The binder, a nanobody, covers a largely nonpolar surface near the N-terminus of its target, a bacterial protein annotated as a probable addiction module antidote. This surface runs from an extended stretch, through a loop and a short helix, to a longer helix lined with acidic side chains. The structures and binding effects described here may be plausible, but all are computed and none is measured.

Target sequence: MAKKLHIDDLSDFDPAKLLKDDEDIAAYLTVVLEENDPALLAAALGDIAKAKGMTDIARATGLSREALYRALKPTAKPRFDTISRVCTALGVKLVAEPIHTH

Starting nanobody: QVQLVESGGGLVQPGGSLRLSCAASGFTDRGSIMYWVRQAPGKGPEWLSHMIVAVGHTKYTDSVKGRFTISRDNAKNTLYLQMNSLKPDDTAVYYCVATTIYDLSTLYWGQGTQVTVSS

Predicted structure:
């Protein structure tokens, strides 16, 4: 009987780290983008960037670590240029879809 | 209150099959990511599979790929794990786990269901 197992033993399980490859990240961001909420998008990219390594993402985007943290806070309003650079660093591109085809 | 309740565990012979169910209640399921995780005796937790529910995107760890299938009945808010070609090494407590796209840092865990594969 696994009576010793409890939530604390499982706390190292981190869902953001399971978005390890570009297919997972693209699927997750698609769901986030469907919410049409820029603050949610910034927070989602922030969570993924932290899971992948903020320093590496900052380097790939050409931003300082501090600037990247500020841009991707839940209350932030990052420029689209910043969003595009982060997506590229994560291996994802953004595409448009007609709204009424769904 | 968020609740995840697993069922379908039991004793099965090597080569056998089981289907686990996870009934979810207390939160919106369409904005969720759902997982199957197991913990064998004396080992740490092992992620097996997940689904990004809104788009049906799935992923599996290599050790179960081809043998286990994650699926979901959206109307019943129920996640499934079909387990085929079971091996003694699959013996573990199996957990249903969920989070939401709104806050990946908050995890909801079920109580677990025991699966025993005896040779």

Numbering is sequential along each chain rather than by an antibody scheme. Replacements are always in the binder, and the residues they touch are the target's.

The starting design, as the current lead, receives p.Tyr35Gln + p.Lys59Pro + p.Tyr102Leu + p.Leu104Ile. Tyr35 lies against target Phe13, Pro15 and Leu18, Lys59 pairs with Asp21 and Asp24, Tyr102 hydrogen-bonds to Glu35, and Leu104 touches Ala16 and Tyr28. Once this mutant is considered, binding is expected to decrease sharply. No reliable pose emerges, so the cause is unclear.

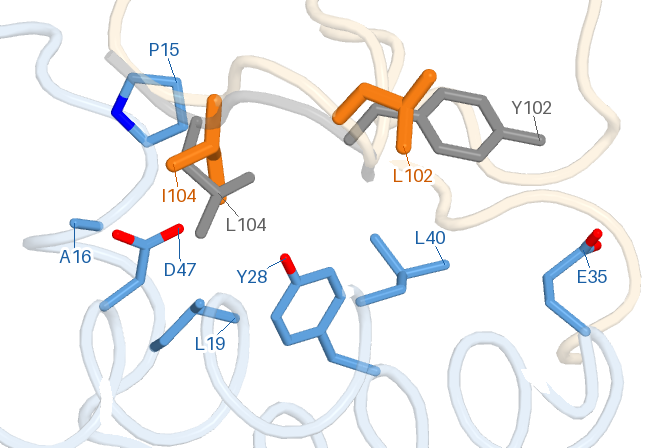
Replacements p.Leu104Ile + p.Tyr102Leu near Pro15, Tyr28 and Glu35, with old side chains gray, new ones orange and target residues blue. In every panel, a dashed line is a polar contact in that particular model; only those that persist from model to model count as bonds in the text.

In p.Lys59Tyr + p.Tyr102Asn + p.Leu104Gln + p.Leu107Phe, three of the same sites change, along with Leu107, which rests on target Phe13 and Pro15. Predicted binding strength seems far lower than for the current lead. Again the complex cannot be placed with confidence, leaving no contacts to interpret.

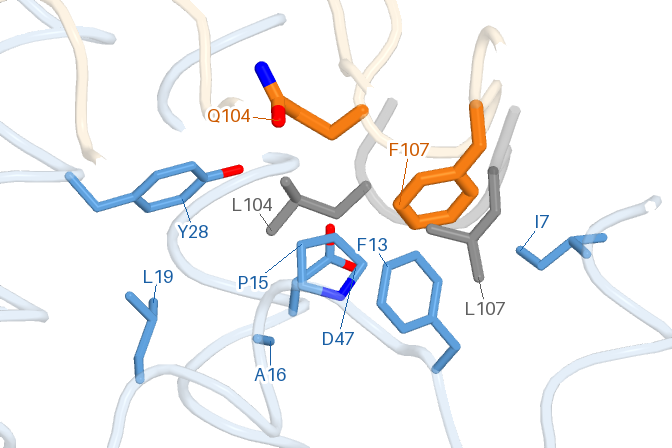
Replacements p.Leu104Gln + p.Leu107Phe near target Phe13, Pro15 and Tyr28.

The mutant p.Ala54Gly + p.Leu104Tyr alters CDR2 Ala54, against target Val31, and CDR3 Leu104, against Ala16 and Tyr28. The binder is now predicted to bind more readily. Tyr104 hydrogen-bonds to the Pro15 backbone and reaches Leu19, while Gly54 only grazes Val31, perhaps letting binder Val55 settle onto Thr30. Either could help, and both enter the current lead.

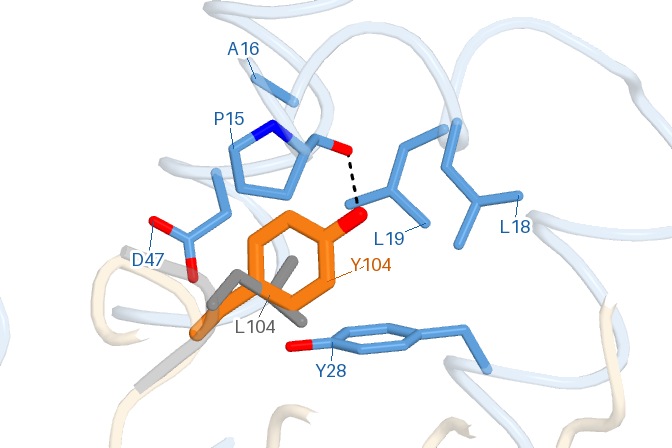
Replacement p.Leu104Tyr near target Pro15, Leu19 and Tyr28.

Next is p.Asp29Phe + p.Gly31Arg + p.Tyr104Leu + p.Thr106Ile. Asp29 and Thr106 have no stable partner, Gly31 skims target Val31, and Tyr104 meets Pro15, Leu19 and Tyr28. Binding is expected to increase relative to the current lead. Arg31 forms salt bridges with Glu34 and Glu35, Ile106 touches Lys4, and binder Val2 pairs with the Ala2 backbone. Leu104 regains Ala16, and Phe29 stays unengaged. Charge matching and a wider footprint probably contribute, and all four replacements carry forward.

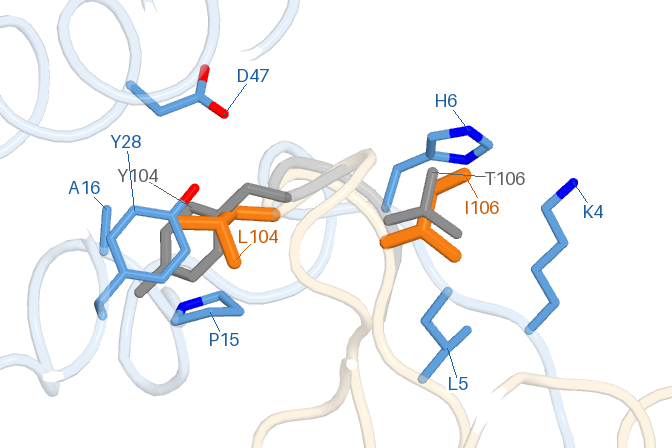
Replacements p.Tyr104Leu + p.Thr106Ile near target Lys4, Pro15 and Tyr28.

In p.Ile101His + p.Tyr108Gln, the outgoing Ile101 sits among target Tyr28, Val31, Val32 and Glu35, and Tyr108 lies over Ala2 and Lys4. Computed binding strength seems much lower than for the current lead. Neither new residue holds a contact, suggesting that these polar side chains substitute poorly for the hydrocarbon surfaces they replace.

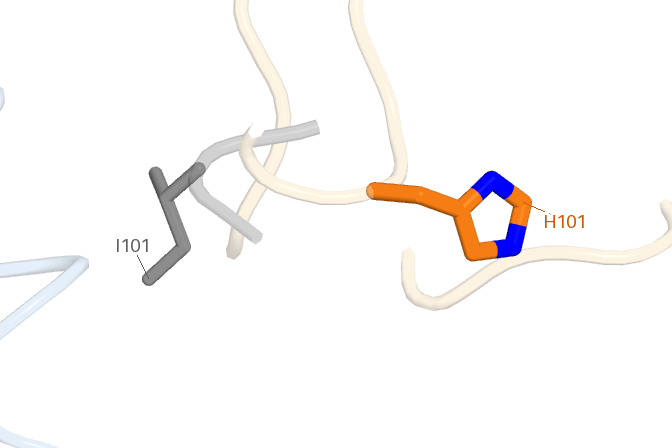
Replacement p.Ile101His, with the old binder overlaid on the new pose and no target residue near enough to draw.

The mutant p.Lys59Phe + p.Leu104Tyr + p.Ser105Thr + p.Ile106Ala changes residues that meet, respectively, target Asp21 and Glu23; Pro15, Ala16 and Tyr28; Ile7; and Lys4. The binder is predicted to bind less readily. Phe59 loses the salt bridges, Ala106 scarcely reaches Lys4, and Tyr104 shifts to Leu19 and Asp47, though Thr105 keeps a backbone bond to Ile7. Lost charge pairing and packing may both count.

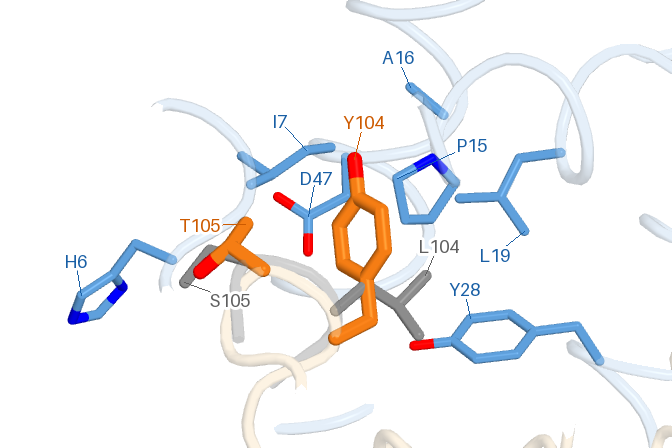
Replacements p.Leu104Tyr + p.Ser105Thr near target Ile7, Leu19 and Asp47.

With p.Ile106Trp + p.Leu107Ile, two CDR3 neighbours change. Ile106 touches target Lys4, while Leu107 bonds to the Leu5 backbone and rests on Phe13 and Pro15. Once this mutant is considered, binding is expected to increase. Trp106 spreads across Lys4, Leu5 and His6, and Ile107 adds Ile7 and Leu10 to its site's contacts. Fuller burial around the target's strand is the likely reason, and the pair joins the current lead.

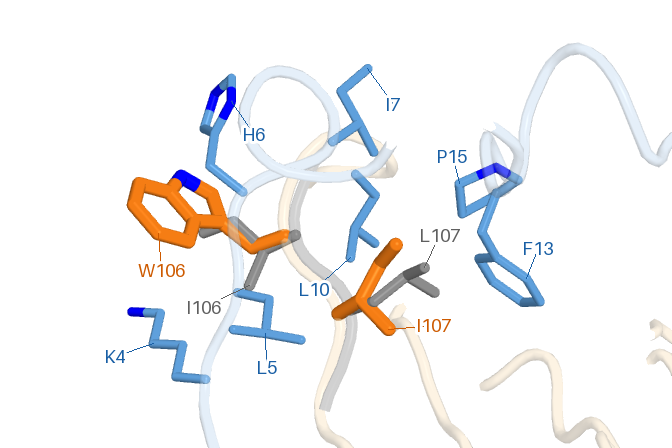
Replacements p.Ile106Trp + p.Leu107Ile near target Lys4, Leu5, His6, Ile7 and Leu10.

The mutant p.His57Ser + p.Trp106Ile replaces that tryptophan and His57, which lies along target Glu23, Asp24 and Ala27 and hydrogen-bonds to Asp24. Modelled binding strength seems far lower than for the current lead. Ser57 hardly reaches the helix and Ile106 keeps only Lys4, so both side chains may be too small.

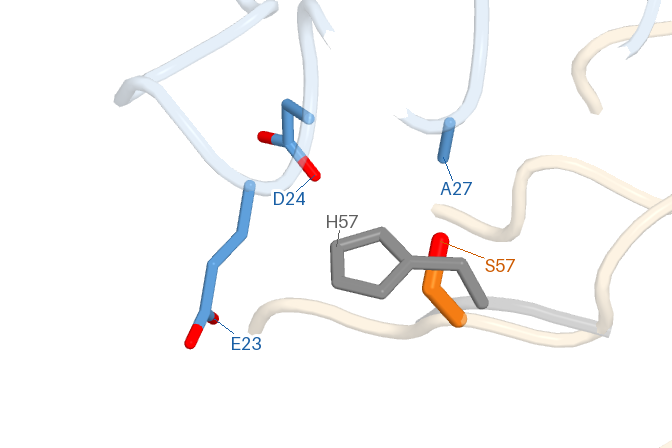
Replacement p.His57Ser near target Glu23, Asp24 and Ala27.

In p.Lys59Arg + p.Leu104Ile, Lys59 starts paired with target Asp21 and Glu23, and Leu104 against Pro15, Ala16 and Tyr28. The binder is predicted to bind about as before, and the current lead stays. Arg59 pairs with Asp21 and Asp24, and Ile104 retains leucine's partners while adding Asp47. Conserved charge and hydrophobicity probably explain the tolerance.

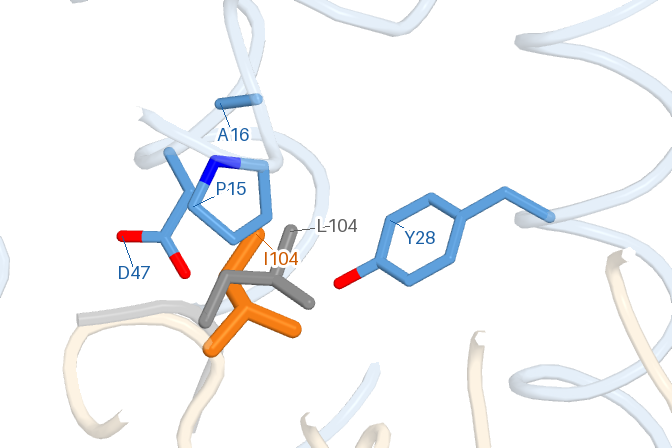
Replacement p.Leu104Ile near target Pro15, Ala16, Tyr28 and Asp47.

The mutant p.Ile52Leu + p.His57Asn changes two CDR2 residues on target Asp24 and Ala27, with Ile52 also touching Tyr28. Binding is expected to decrease relative to the current lead. Leu52 trades Asp24 for Leu19, Asn57 keeps the hydrogen bond but not the packing, and binder Val55 leaves Thr30 and Val31. The loop appears to fit the helix less closely.

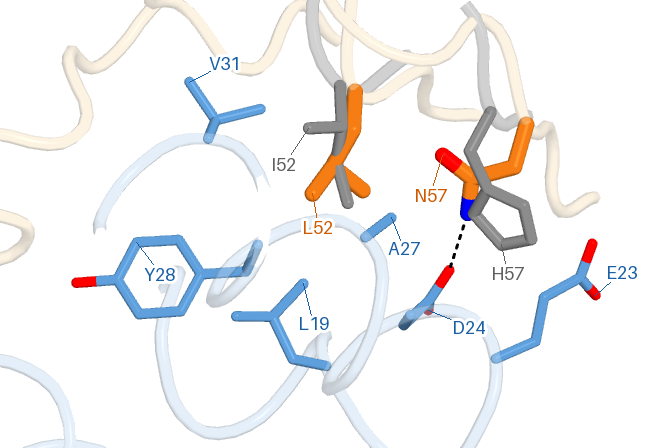
Replacements p.Ile52Leu + p.His57Asn near target Leu19, Asp24, Ala27 and Tyr28.

In p.Tyr35Asn + p.Val97Tyr, both outgoing residues touch target Phe13, and Tyr35 also covers Pro15 and Leu18. Predicted binding strength seems lower than for the current lead. Tyr97 hydrogen-bonds to the Phe13 backbone, but Asn35 only brushes Leu18 and binder Ile107 loses Phe13. The new bond apparently cannot offset the lost nonpolar cover.

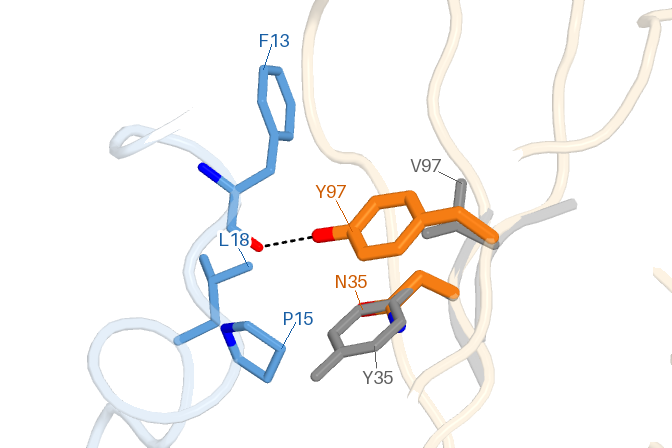
Replacements p.Tyr35Asn + p.Val97Tyr near target Phe13, Pro15 and Leu18.

Next comes p.Tyr35Asn + p.Ile52Gln + p.Leu104Met + p.Ser105Lys. Tyr35 and Leu104 flank target Pro15, Ile52 meets Asp24, Ala27 and Tyr28, and Ser105 lies along His6 and Ile7. The binder is predicted to bind less readily. Gln52 hydrogen-bonds to Asp24 and the Leu18 backbone, and Lys105 preserves serine's contacts. Neither Asn35 nor Met104 touches Pro15, again suggesting a poor exchange of packing for polar bonds.

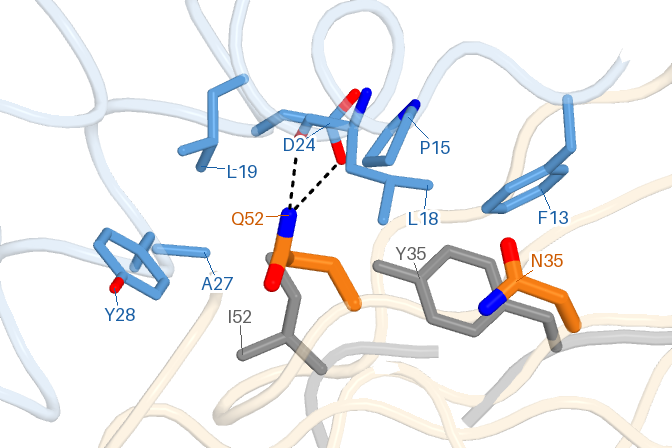
Replacements p.Ile52Gln + p.Tyr35Asn near target Phe13, Leu18, Asp24 and Tyr28.

The mutant p.Val55Ile + p.His57Ser + p.Ile101Leu + p.Trp106Lys alters three residues along the target helix from Glu23 to Glu35, plus the tryptophan over Lys4 to His6. Once it is considered, binding is expected to fall steeply. Ile55 keeps its contacts, but Ser57 barely engages and Leu101 loses Glu35 and a backbone bond to Tyr28. Lys106 finds no partner, possibly repelled by target Lys4.

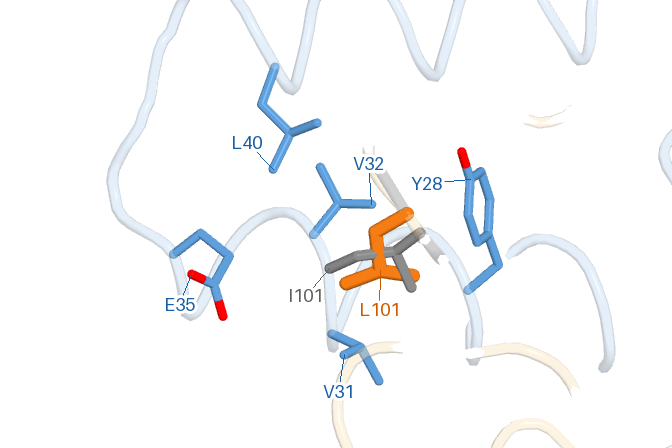
Replacement p.Ile101Leu near target Tyr28, Val31, Val32 and Glu35.

In p.Thr99Leu + p.Tyr108Ser, Thr99 begins against target Pro15 and Tyr108 against Lys4. Computed binding strength seems much lower than for the current lead. Leu99 moves to Leu18, Ser108 only skims the strand, and binder Tyr35 loses Phe13. Crowding at one site and a gap at the other are plausible causes.

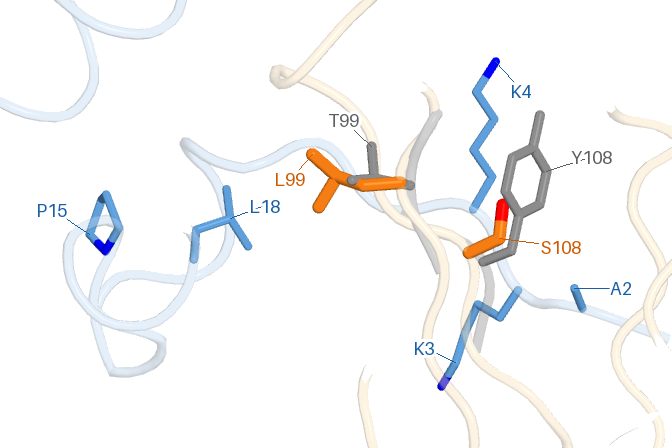
Replacements p.Tyr108Ser + p.Thr99Leu near target Lys4, Pro15 and Leu18.

The mutant p.Ile52Gln + p.Val55Ile + p.Ile107Leu + p.Tyr108Trp changes two residues around target Ala27, one against Ile7, Leu10, Phe13 and Pro15, and one on Lys4. The binder is predicted to bind far less readily. Leu107 and Trp108 preserve their sites' contacts, but Gln52 leaves Ala27, Ile55 barely meets it, and binder His57 loses its bond to Asp24. The damage probably centres on CDR2.

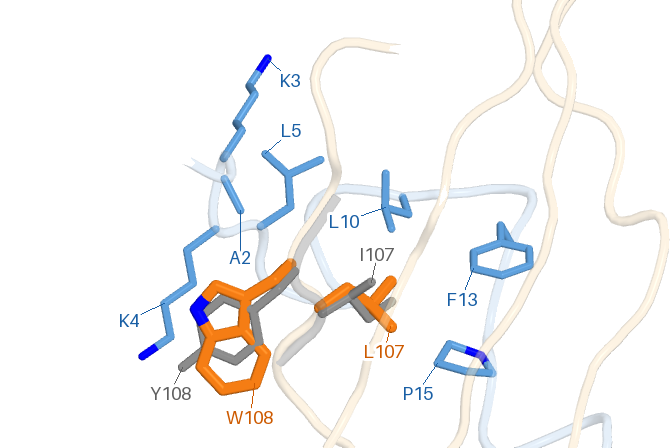
Replacements p.Ile107Leu + p.Tyr108Trp near target Lys4, Leu5, Phe13 and Pro15.

In p.Gly54Val + p.Thr99Ile + p.Leu104Asn + p.Ile107Tyr, Gly54 starts just beside target Val31, and the other three surround Pro15. Binding is expected to decrease sharply relative to the current lead. No dependable pose is found, so contacts offer no explanation.

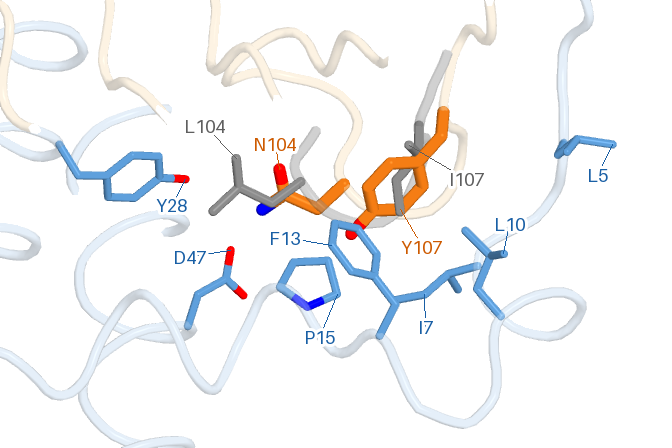
Replacements p.Ile107Tyr + p.Leu104Asn near target Phe13, Pro15 and Tyr28.

The mutant p.Arg31Gly + p.His57Phe + p.Trp106Lys + p.Ile107Leu replaces the partners of target Glu34 and Glu35, of Asp24, and of the strand around Leu5. Modelled binding strength seems far lower than for the current lead. Binder Arg30 takes over the salt bridges, but Phe57 packs without hydrogen bonding, Lys106 is unengaged and Leu107 loses its backbone bond to Leu5. Loosened strand pairing likely contributes.

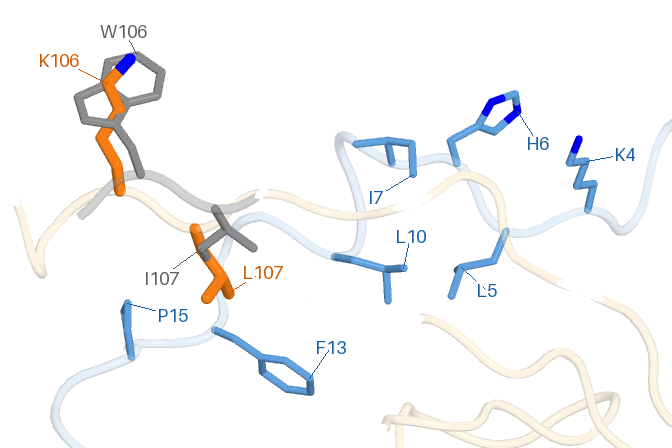
Replacements p.Ile107Leu + p.Trp106Lys near target Lys4, Leu5, Ile7 and Phe13.

In p.Gly54Arg + p.Tyr102Leu, Gly54 grazes target Val31, while Tyr102 touches Leu40 and hydrogen-bonds to Glu35. The binder is predicted to bind much as before, so the current lead is kept. Leu102 retains the packing without the bond. Arg54 pairs with Glu34 as binder Arg31 releases it, which may amount to no net gain.

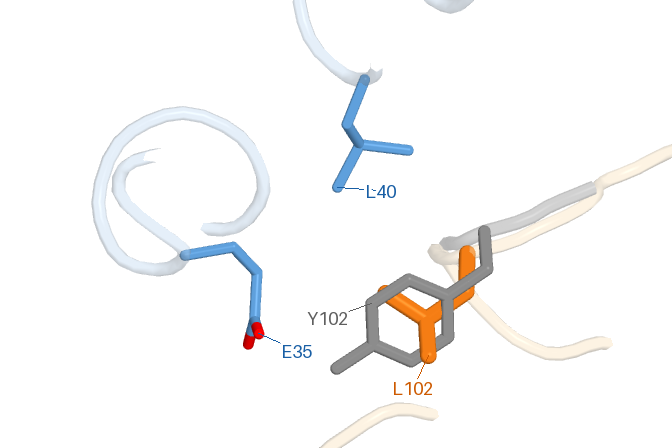
Replacement p.Tyr102Leu near target Glu35 and Leu40.

The mutant p.Leu104Val + p.Tyr108Thr shortens the residue against target Pro15, Ala16 and Tyr28 and the one on Lys4. Once it is considered, binding is expected to drop greatly. Val104 meets only Tyr28 and Asp47, Thr108 holds no contact, and binder Val2 and Leu4 release Ala2. Both new side chains probably lack the reach.

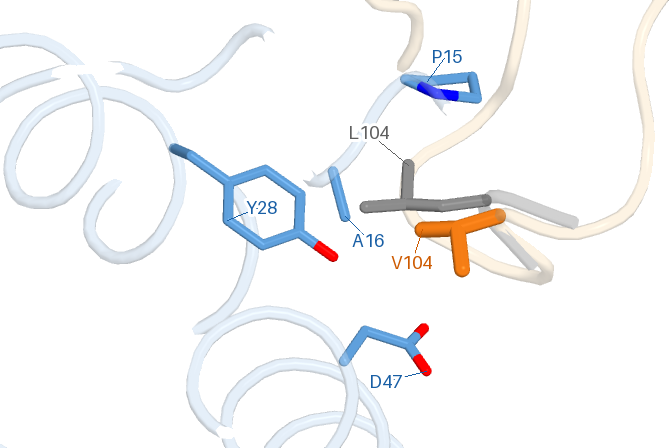
Replacement p.Leu104Val near target Pro15, Ala16, Tyr28 and Asp47.

The best design overall carries p.Asp29Phe + p.Gly31Arg + p.Ala54Gly + p.Thr106Trp + p.Leu107Ile. It is predicted to bind far better than the start, with a confidently modelled interface.

Final nanobody: QVQLVESGGGLVQPGGSLRLSCAASGFTFRRSIMYWVRQAPGKGPEWLSHMIVGVGHTKYTDSVKGRFTISRDNAKNTLYLQMNSLKPDDTAVYYCVATTIYDLSWIYWGQGTQVTVSS

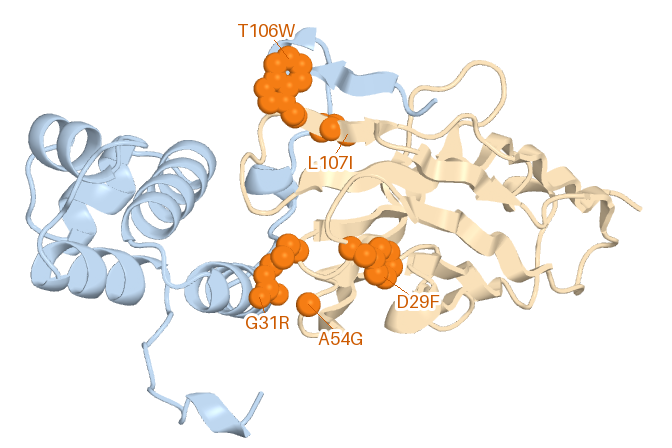
The whole final complex, with the target pale blue, the binder pale orange and side chains that differ from the start as orange spheres.

Replacements always come in groups here, so individual preferences are inferences. Along the target's N-terminal strand, the predictions favor backbone pairing through binder positions 2, 105, 107 and 109, with Trp106 and Tyr108 providing broad aromatic cover. Around target Phe13, Pro15 and Tyr28, they favor close, mostly nonpolar packing from binder Tyr35, Ile52, Thr99, Ile101, Ile107 and leucine or isoleucine at 104. For the target's acidic residues, they favor binder Arg31 near Glu34 and Glu35, His57 both packing on and bonding to Asp24, and lysine or arginine at 59 near Asp21. They disfavor small side chains at binder positions 35, 57 and 108, lysine at 106, and new hydrogen bonds that cost nonpolar contact.